# Tuning a minibinder against molybdenum-pterin binding protein II

An exposed β-strand poses a chemical problem: its backbone offers hydrogen bonds that water already satisfies, while nearby greasy and charged side chains each need different partners. The site on molybdenum-pterin binding protein II from Burkholderiales presented this mixture to a 79-residue minibinder. All structures and outcomes here were computed, and none was checked by experiment.

Target sequence: MSITAINVRNQFRGKVKEIIRGPVVSEVDVDTPFGIVTSVITTRSVDELELKVGAEVVALVKSTEVSIARL

Starting binder: SNAFAGDVSFAFIPDALKGSEELAEAIMTPHFEPFLKALLELAAKEGLDVAEVEKLAKEFHKDMVKRFKKKYFGSSASQ

Structure prediction before any mutation:
């Protein structure tokens, strides 16, 4: 079942493509239909969510993290 | 169970940043600063060594930017 009640506007379904683990923070790259979405989270969160390469996830991006650059 | 990564995170879309190494760095660094502030507040709340957490998080961020540049712009020495 998908998440049905969440207050985050940008939600990208995908699979974990790569996890680069650090001692306090980790990088998680999520492969989505719109390309890679990279998330930096605490390493504890990686362990609590039991994230592995190939896991089905939703990347949740706050609107304040969406920057616009004109081409 | 905890289906959410918690309150401390930031994200970006690396493909959007491939056009300019300078642009990519300028975006990744400002997004890291609010994340670092929130991380250090969490570390202090949990009684962790805040200075050590800050050091390790900054080293990770530096390495992340370096990996991104190598992956999308080639050799780290020339780009």
């Amino acid at each position: 079942m998908s998440i049905t009640a969440i207050n985050v506007r940008n939600q990208f379904r995908g699979k974990v493509k790569e996890i680069i683990r650090g001692p306090v923070v980790s990088e998680v790259d999520v492969d989505t239909p719109f390309g890679i979405v990279t998330s930096v989270i605490t390493t504890r969160s990686v362990d609590e969510l039991e994230l592995k390469v190939g896991a089905e996830v939703v990347a949740l991006v706050k609107s304040t993290e969406v920057s616009i650059a004109r081409l | 169970s905890n289906a959410f990564a918690g309150d401390v995170s930031f994200a970006f879309i690396p493909d959007a940043l491939k056009g300019s190494e300078e642009l990519a760095e300028a975006i990744m660094t400002p997004h890291f600063e609010p994340f670092l502030k929130a991380l250090l507040e969490l570390a202090a709340k949990e009684g962790l060594d805040v200075a050590e957490v800050e050091k390790l998080a900054k080293e990770f961020h530096k390495d992340m930017v370096k990996r991104f540049k190598k992956k999308y712009f080639g050799s780290s020495a020339s780009q």

At the start, the binder's strand paired with the target strand carrying T38 and V40, and its helices covered the target stretch from I20 to E27. Each round introduced mutations into the running best binder.

## Round 1: F4H+G6D

Both mutations lay in the binder's opening loop, where F4 rested against target I6 and L60, and G6 had no steady partner. The predicted verdict was neutral, so the starting design stayed.

H4 only grazed target L49, and D6 found no lasting contact. Losing the phenylalanine's packing apparently cost little.

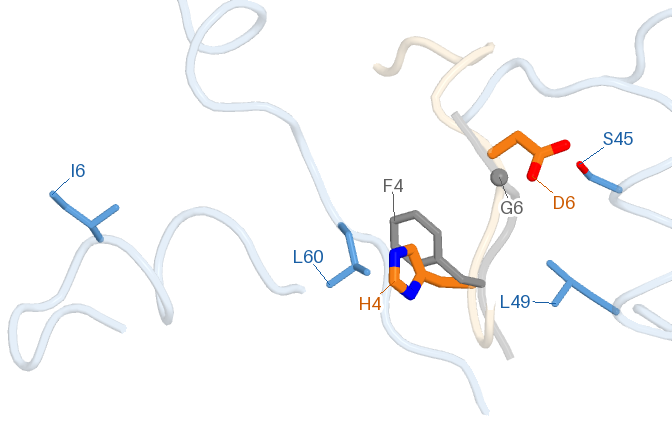
F4H+G6D near target I6, S45, L49 and L60, with old side chains gray, new ones orange and target residues blue, as in all close-ups. These views use one predicted model apiece and draw its polar contacts as dashes; the text follows the consensus of the predictions, so the two can differ.

## Round 2: I13E+L23A

Binder I13, just past the strand, brushed target I36 and V37, while L23 in the second helix brushed target A69. The variant's interface was predicted to bind far worse.

E13 skimmed target F34, G35 and I36, A23 had no steady contact, and binder P14 lost its packing on target T38. A charge beside greasy residues may have been costly, as may the shortened leucine.

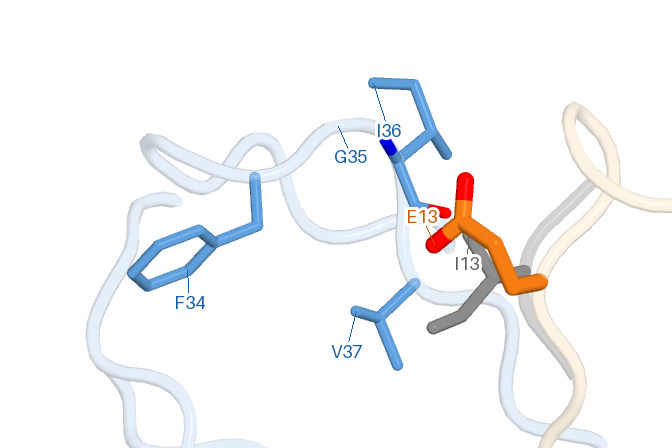
I13E beside target F34, G35, I36 and V37.

## Round 3: A11V+F60L

On the binder's strand, A11 lightly touched target T38, S39, V61 and E65. In the third helix, F60 spread across target I20, G22, V25, S26 and E27. The computed effect on binding was detrimental.

V11 packed on target S39 and V61, and binder D7 gained a hydrogen bond to target S45, but L60 covered only target V25 and S26. Losing the ring's broad coverage probably outweighed those additions.

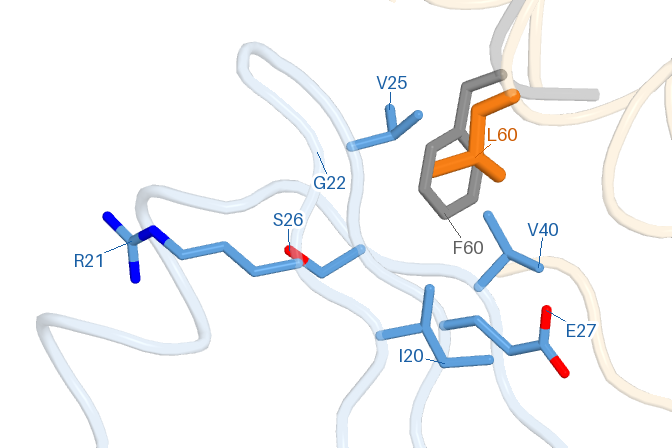
F60L with target I20, R21, G22, V25, S26, E27 and V40.

## Round 4: F12Y+P14Q

Binder F12 paired backbone to backbone with target T38 and packed against it. P14, in the first helix, lay on target I36 and T38. With these mutations, the prediction went, binding would be severely compromised.

The variant had no reliable placement on the target. An added hydroxyl, or a flexible polar residue replacing rigid proline, might have unsettled this end of the pairing.

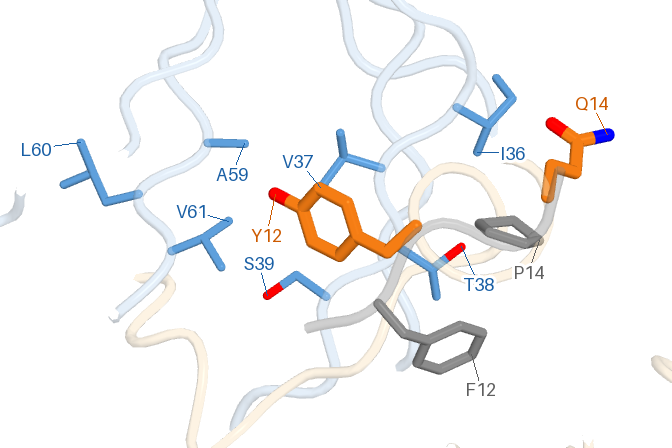
F12Y+P14Q laid onto the earlier pose, near target I36, V37, T38, S39 and V61.

## Round 5: F10Y+V53L

F10, in the binder's strand, met target V40 through both backbone hydrogen bonding and packing. V53, in the third helix, grazed target V24. The variant was predicted to bind the target far worse.

No convincing complex emerged. Tyrosine's hydroxyl may have lacked room or a polar partner, although the larger leucine could also have disturbed the helices.

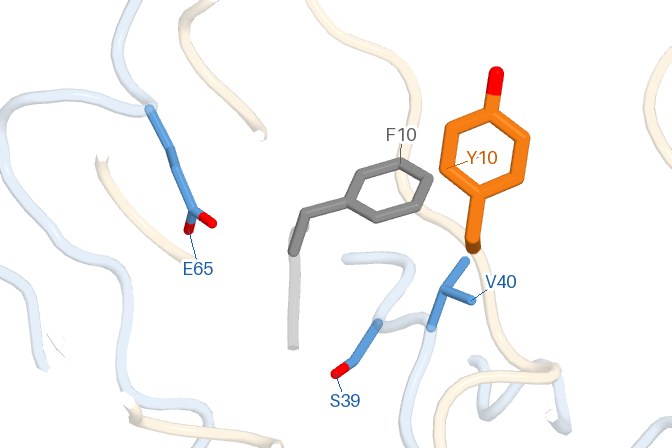
F10Y laid onto the earlier pose, beside target S39, V40 and E65.

## Round 6: L23S+F60E

These mutations put polar groups in place of binder L23, lightly touching target A69, and F60, spanning the patch around target V25. Should both be made, recognition was expected to deteriorate.

S23 had no steady contact. E60 lay along target G22 to V25 and hydrogen-bonded to the backbone of V24 and V25, while binder K71 gained salt bridges to target E18 and D29. However, binder L56 lost target P23, and binder M64 lost target E27. The new polar contacts seemingly could not repay the lost packing.

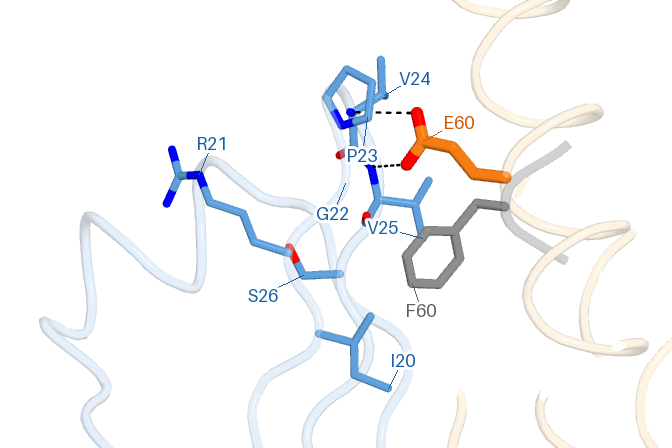
F60E beside the target stretch from I20 to S26.

## Round 7: D7L+L39F

Binder D7 sat in the opening loop without a steady partner, and L39 in the second helix packed on target V25. The computed verdict was a large loss.

The binder's position became uncertain. Phenylalanine might have crowded target V25, or leucine might have suited the loop poorly.

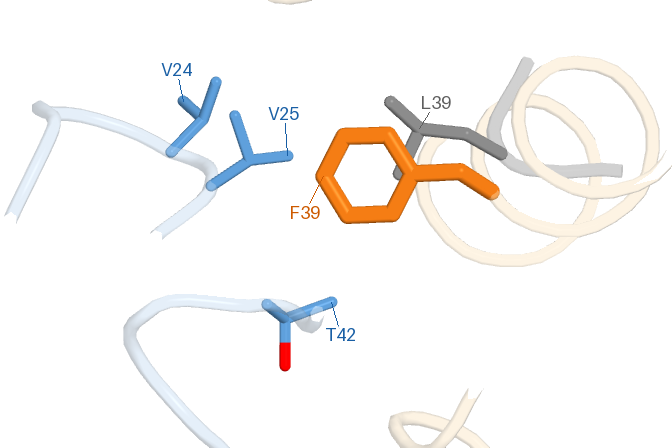
L39F near target V24, V25 and T42.

## Round 8: D7L+F60V

The same mutation of binder D7, which had no lasting contact, was joined by a short, branched replacement for F60, the ring over target I20, G22 and V25 to E27. The modelled interface bound far worse.

Again no dependable arrangement appeared. Valine offers less surface than phenylalanine and favors helices less, but D7L was common to this loss and the previous one, so it was also suspect.

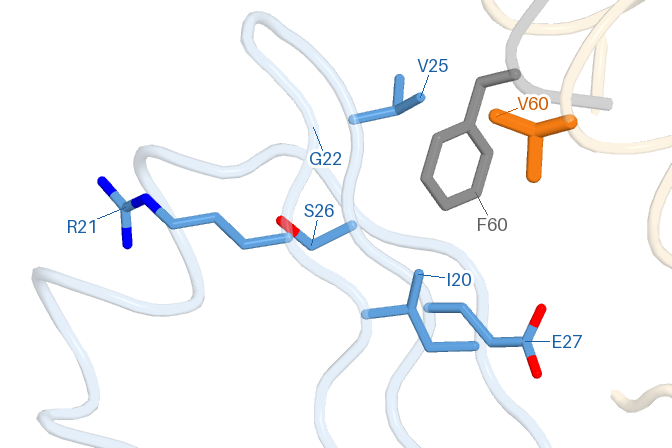
F60V with target I20, R21, G22, V25, S26 and E27.

## Round 9: G6D+H31R

Binder G6 had no steady contact. H31, in the second helix, packed on target E65 and hydrogen-bonded to target S67. The predicted effect on binding was favorable, and this variant became the running best.

D6 hydrogen-bonded to target T42 and S45, packed on T42 and formed a salt bridge with target R44. R31 preserved the histidine's contacts and added a hydrogen bond to the backbone of target E65, plausibly through its longer reach. G6D had made none of these contacts in round 1, so its value may have depended on the accompanying mutation.

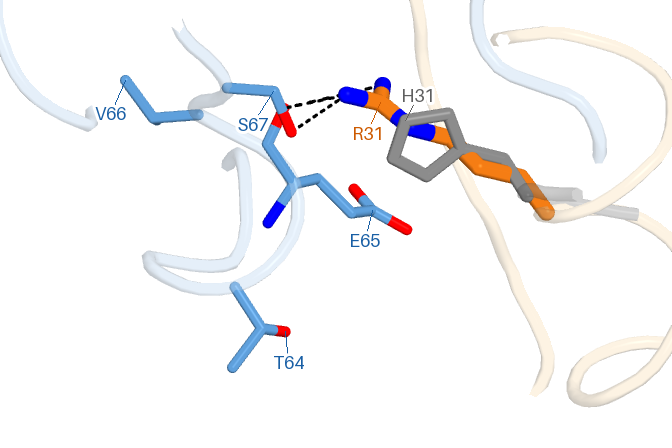
H31R beside target T64, E65, V66 and S67.

## Round 10: F10W+F35W

Binder F10 paired with and packed on target V40, while F35 in the second helix lay against target V25, V40 and I41. If both rings were enlarged, binding would be badly compromised, according to the prediction.

The complex could not be modelled with confidence. Both phenylalanines met the same target valine, so two tryptophans may have overfilled that space.

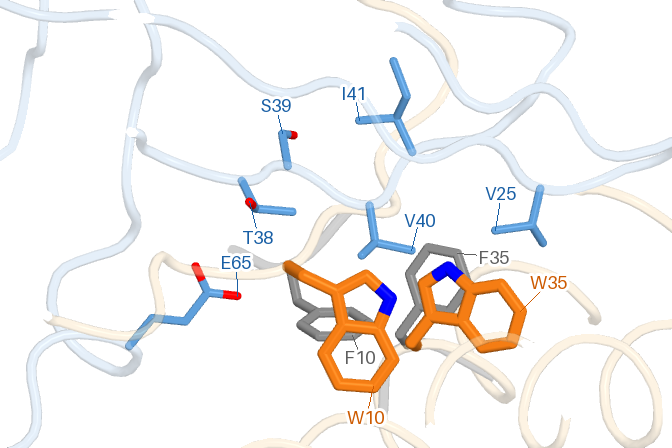
F10W+F35W laid onto the earlier pose, near target V25, T38 to I41, and E65.

## Round 11: F12L+G19Q

Binder F12 paired with target T38 and packed against it, whereas G19 in the first helix had no steady partner. The variant was predicted to bind the target better and became the running best, retaining D6 and R31.

L12 kept the backbone pairing but gave up the packing, and Q19 brushed target L71. Binder A11 and I13 now packed on target V61 and V37 respectively, while binder F4 lost target L60 and D6 stopped packing on target T42. The smaller leucine may have let the strand settle, or glutamine may have steadied the helix.

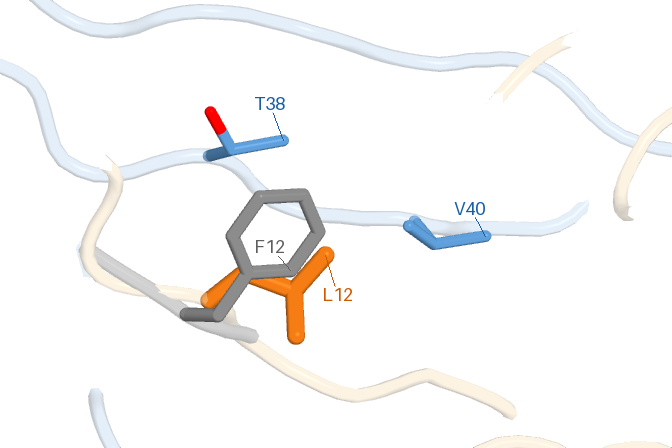
F12L beside target T38 and V40.

## Round 12: F4H+L48E

Both were loop positions in the binder: F4 by now only grazed target L49, and L48 had no steady contact. With both replaced, recognition was expected to continue about unaltered, and the running best stood.

Neither H4 nor E48 engaged the target steadily, consistent with peripheral positions that tolerate polar residues.

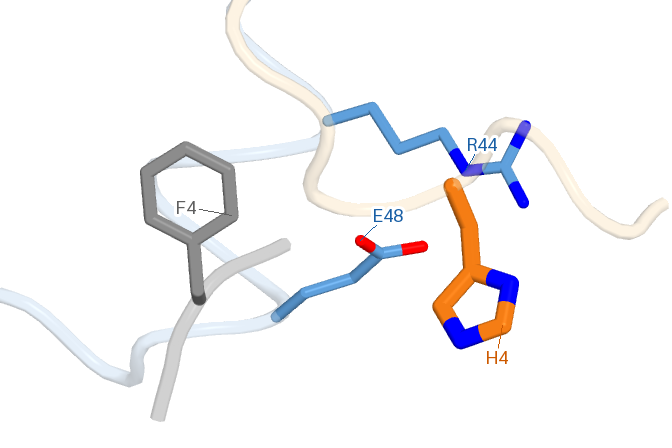
F4H near target R44 and E48, with the old binder laid onto the new pose.

## Round 13: F4H+V8M

Binder F4 brushed target L49, and V8 in the strand packed on target T42. The predicted verdict was a loss.

H4 had no lasting partner, and M8 left target T42 and merely skimmed V40. Because F4H had appeared in two neutral variants, V8M was the likelier cause. Compact, β-branched valine probably suited the strand better than flexible methionine.

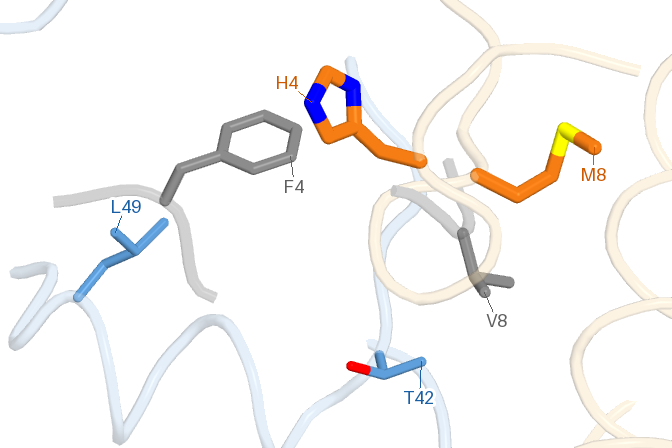
V8M+F4H with target T42 and L49.

## Round 14: A3N+R31L

Binder A3, in the opening loop, grazed target L49. R31 packed on target E65 and hydrogen-bonded to its backbone and to target S67. This variant's interface was computed to bind far worse.

No trustworthy docking remained. Leucine's side chain cannot donate hydrogen bonds, making R31L the more plausible cause, though A3N was not tested separately.

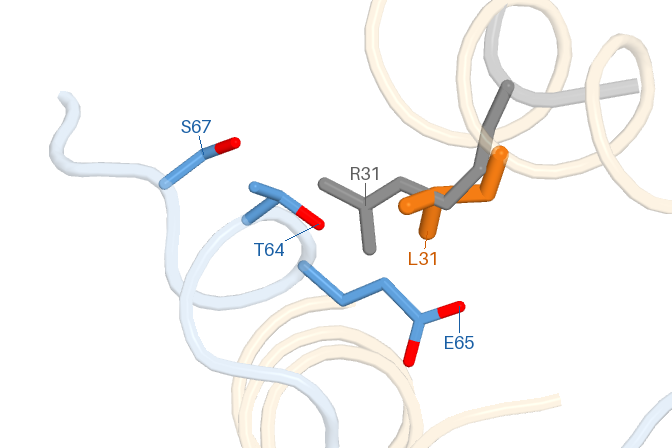
R31L laid onto the earlier pose, near target T64, E65 and S67.

## Round 15: D6G+L56K

Binder D6 hydrogen-bonded to target T42 and S45, and L56 in the third helix packed on target P23 and V24. The modelled effect on binding was detrimental.

G6 had no steady contact. K56 still lay against both target residues, and binder L39 gained packing on target V24. The missing hydrogen bonds offered one explanation, and a charge beside a nonpolar loop another.

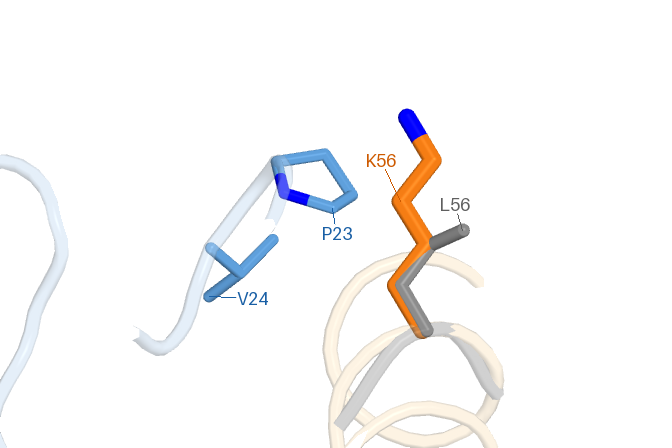
L56K against target P23 and V24.

## Round 16: S9G+R31H

S9, in the binder's strand, packed on target I41 and made a backbone hydrogen bond with target K62. Binder R31 engaged target E65 and S67. If these mutations were made, predicted binding would be greatly compromised.

G9 only skimmed target V40, I41 and E65, H31 only brushed target E65 and S67, and binder A11 lost its backbone hydrogen bond to target E65. Histidine had bonded to S67 in the starting design, so glycine's flexibility may have loosened the strand and compounded the loss of arginine.

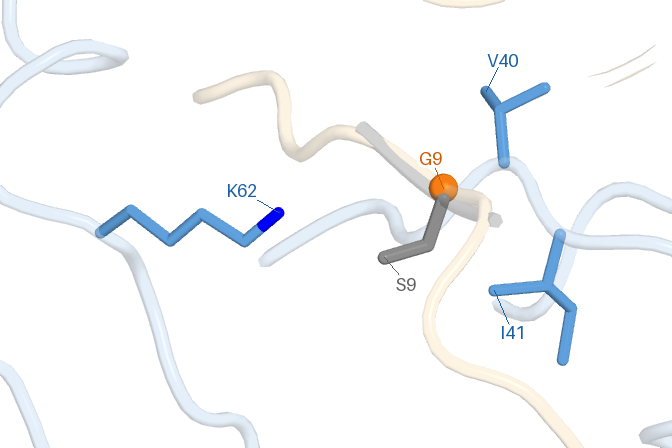
S9G near target V40, I41 and K62.

## What the target wants from a binder

The overall best design came from round 11 and carried G6D+F12L+G19Q+H31R. It was predicted to bind far better than the start, with a confidently modelled interface.

Final binder: SNAFADDVSFALIPDALKQSEELAEAIMTPRFEPFLKALLELAAKEGLDVAEVEKLAKEFHKDMVKRFKKKYFGSSASQ

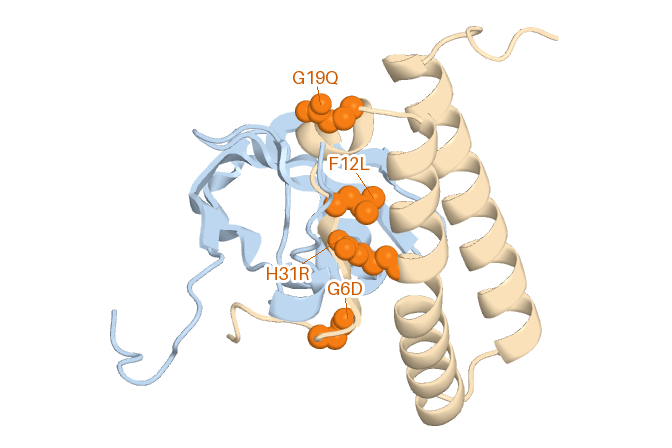
The whole final complex, with the target pale blue, the binder pale orange and side chains differing from the start shown as orange spheres.

Mutations always came in pairs, so preferences at individual positions remain inferences. The predictions favor a binder strand whose positions 10 and 12 pair with target V40 and T38, with compact valine at 8, serine at 9, phenylalanine at 10 and leucine at 12. Just beyond it, nonpolar binder I13 and P14 cover target I36 to T38.

On the helices, they favor a broad aromatic ring at binder position 60 over the patch around target V25, supported by hydrophobic F35, L56 and M64. Around this core they favor matched polar groups: binder D6 for target T42 and S45, and binder R31 for target E65 and S67. Salt bridges from binder E46 to target R44 and binder R67 to target E27 persisted but were never tested. Binder positions 4 and 48 appeared tolerant.

The predictions argue against enlarging the rings around target V40, shrinking binder F60, placing charges against nonpolar patches, introducing glycine into the strand, and putting leucine at binder positions 7 or 31.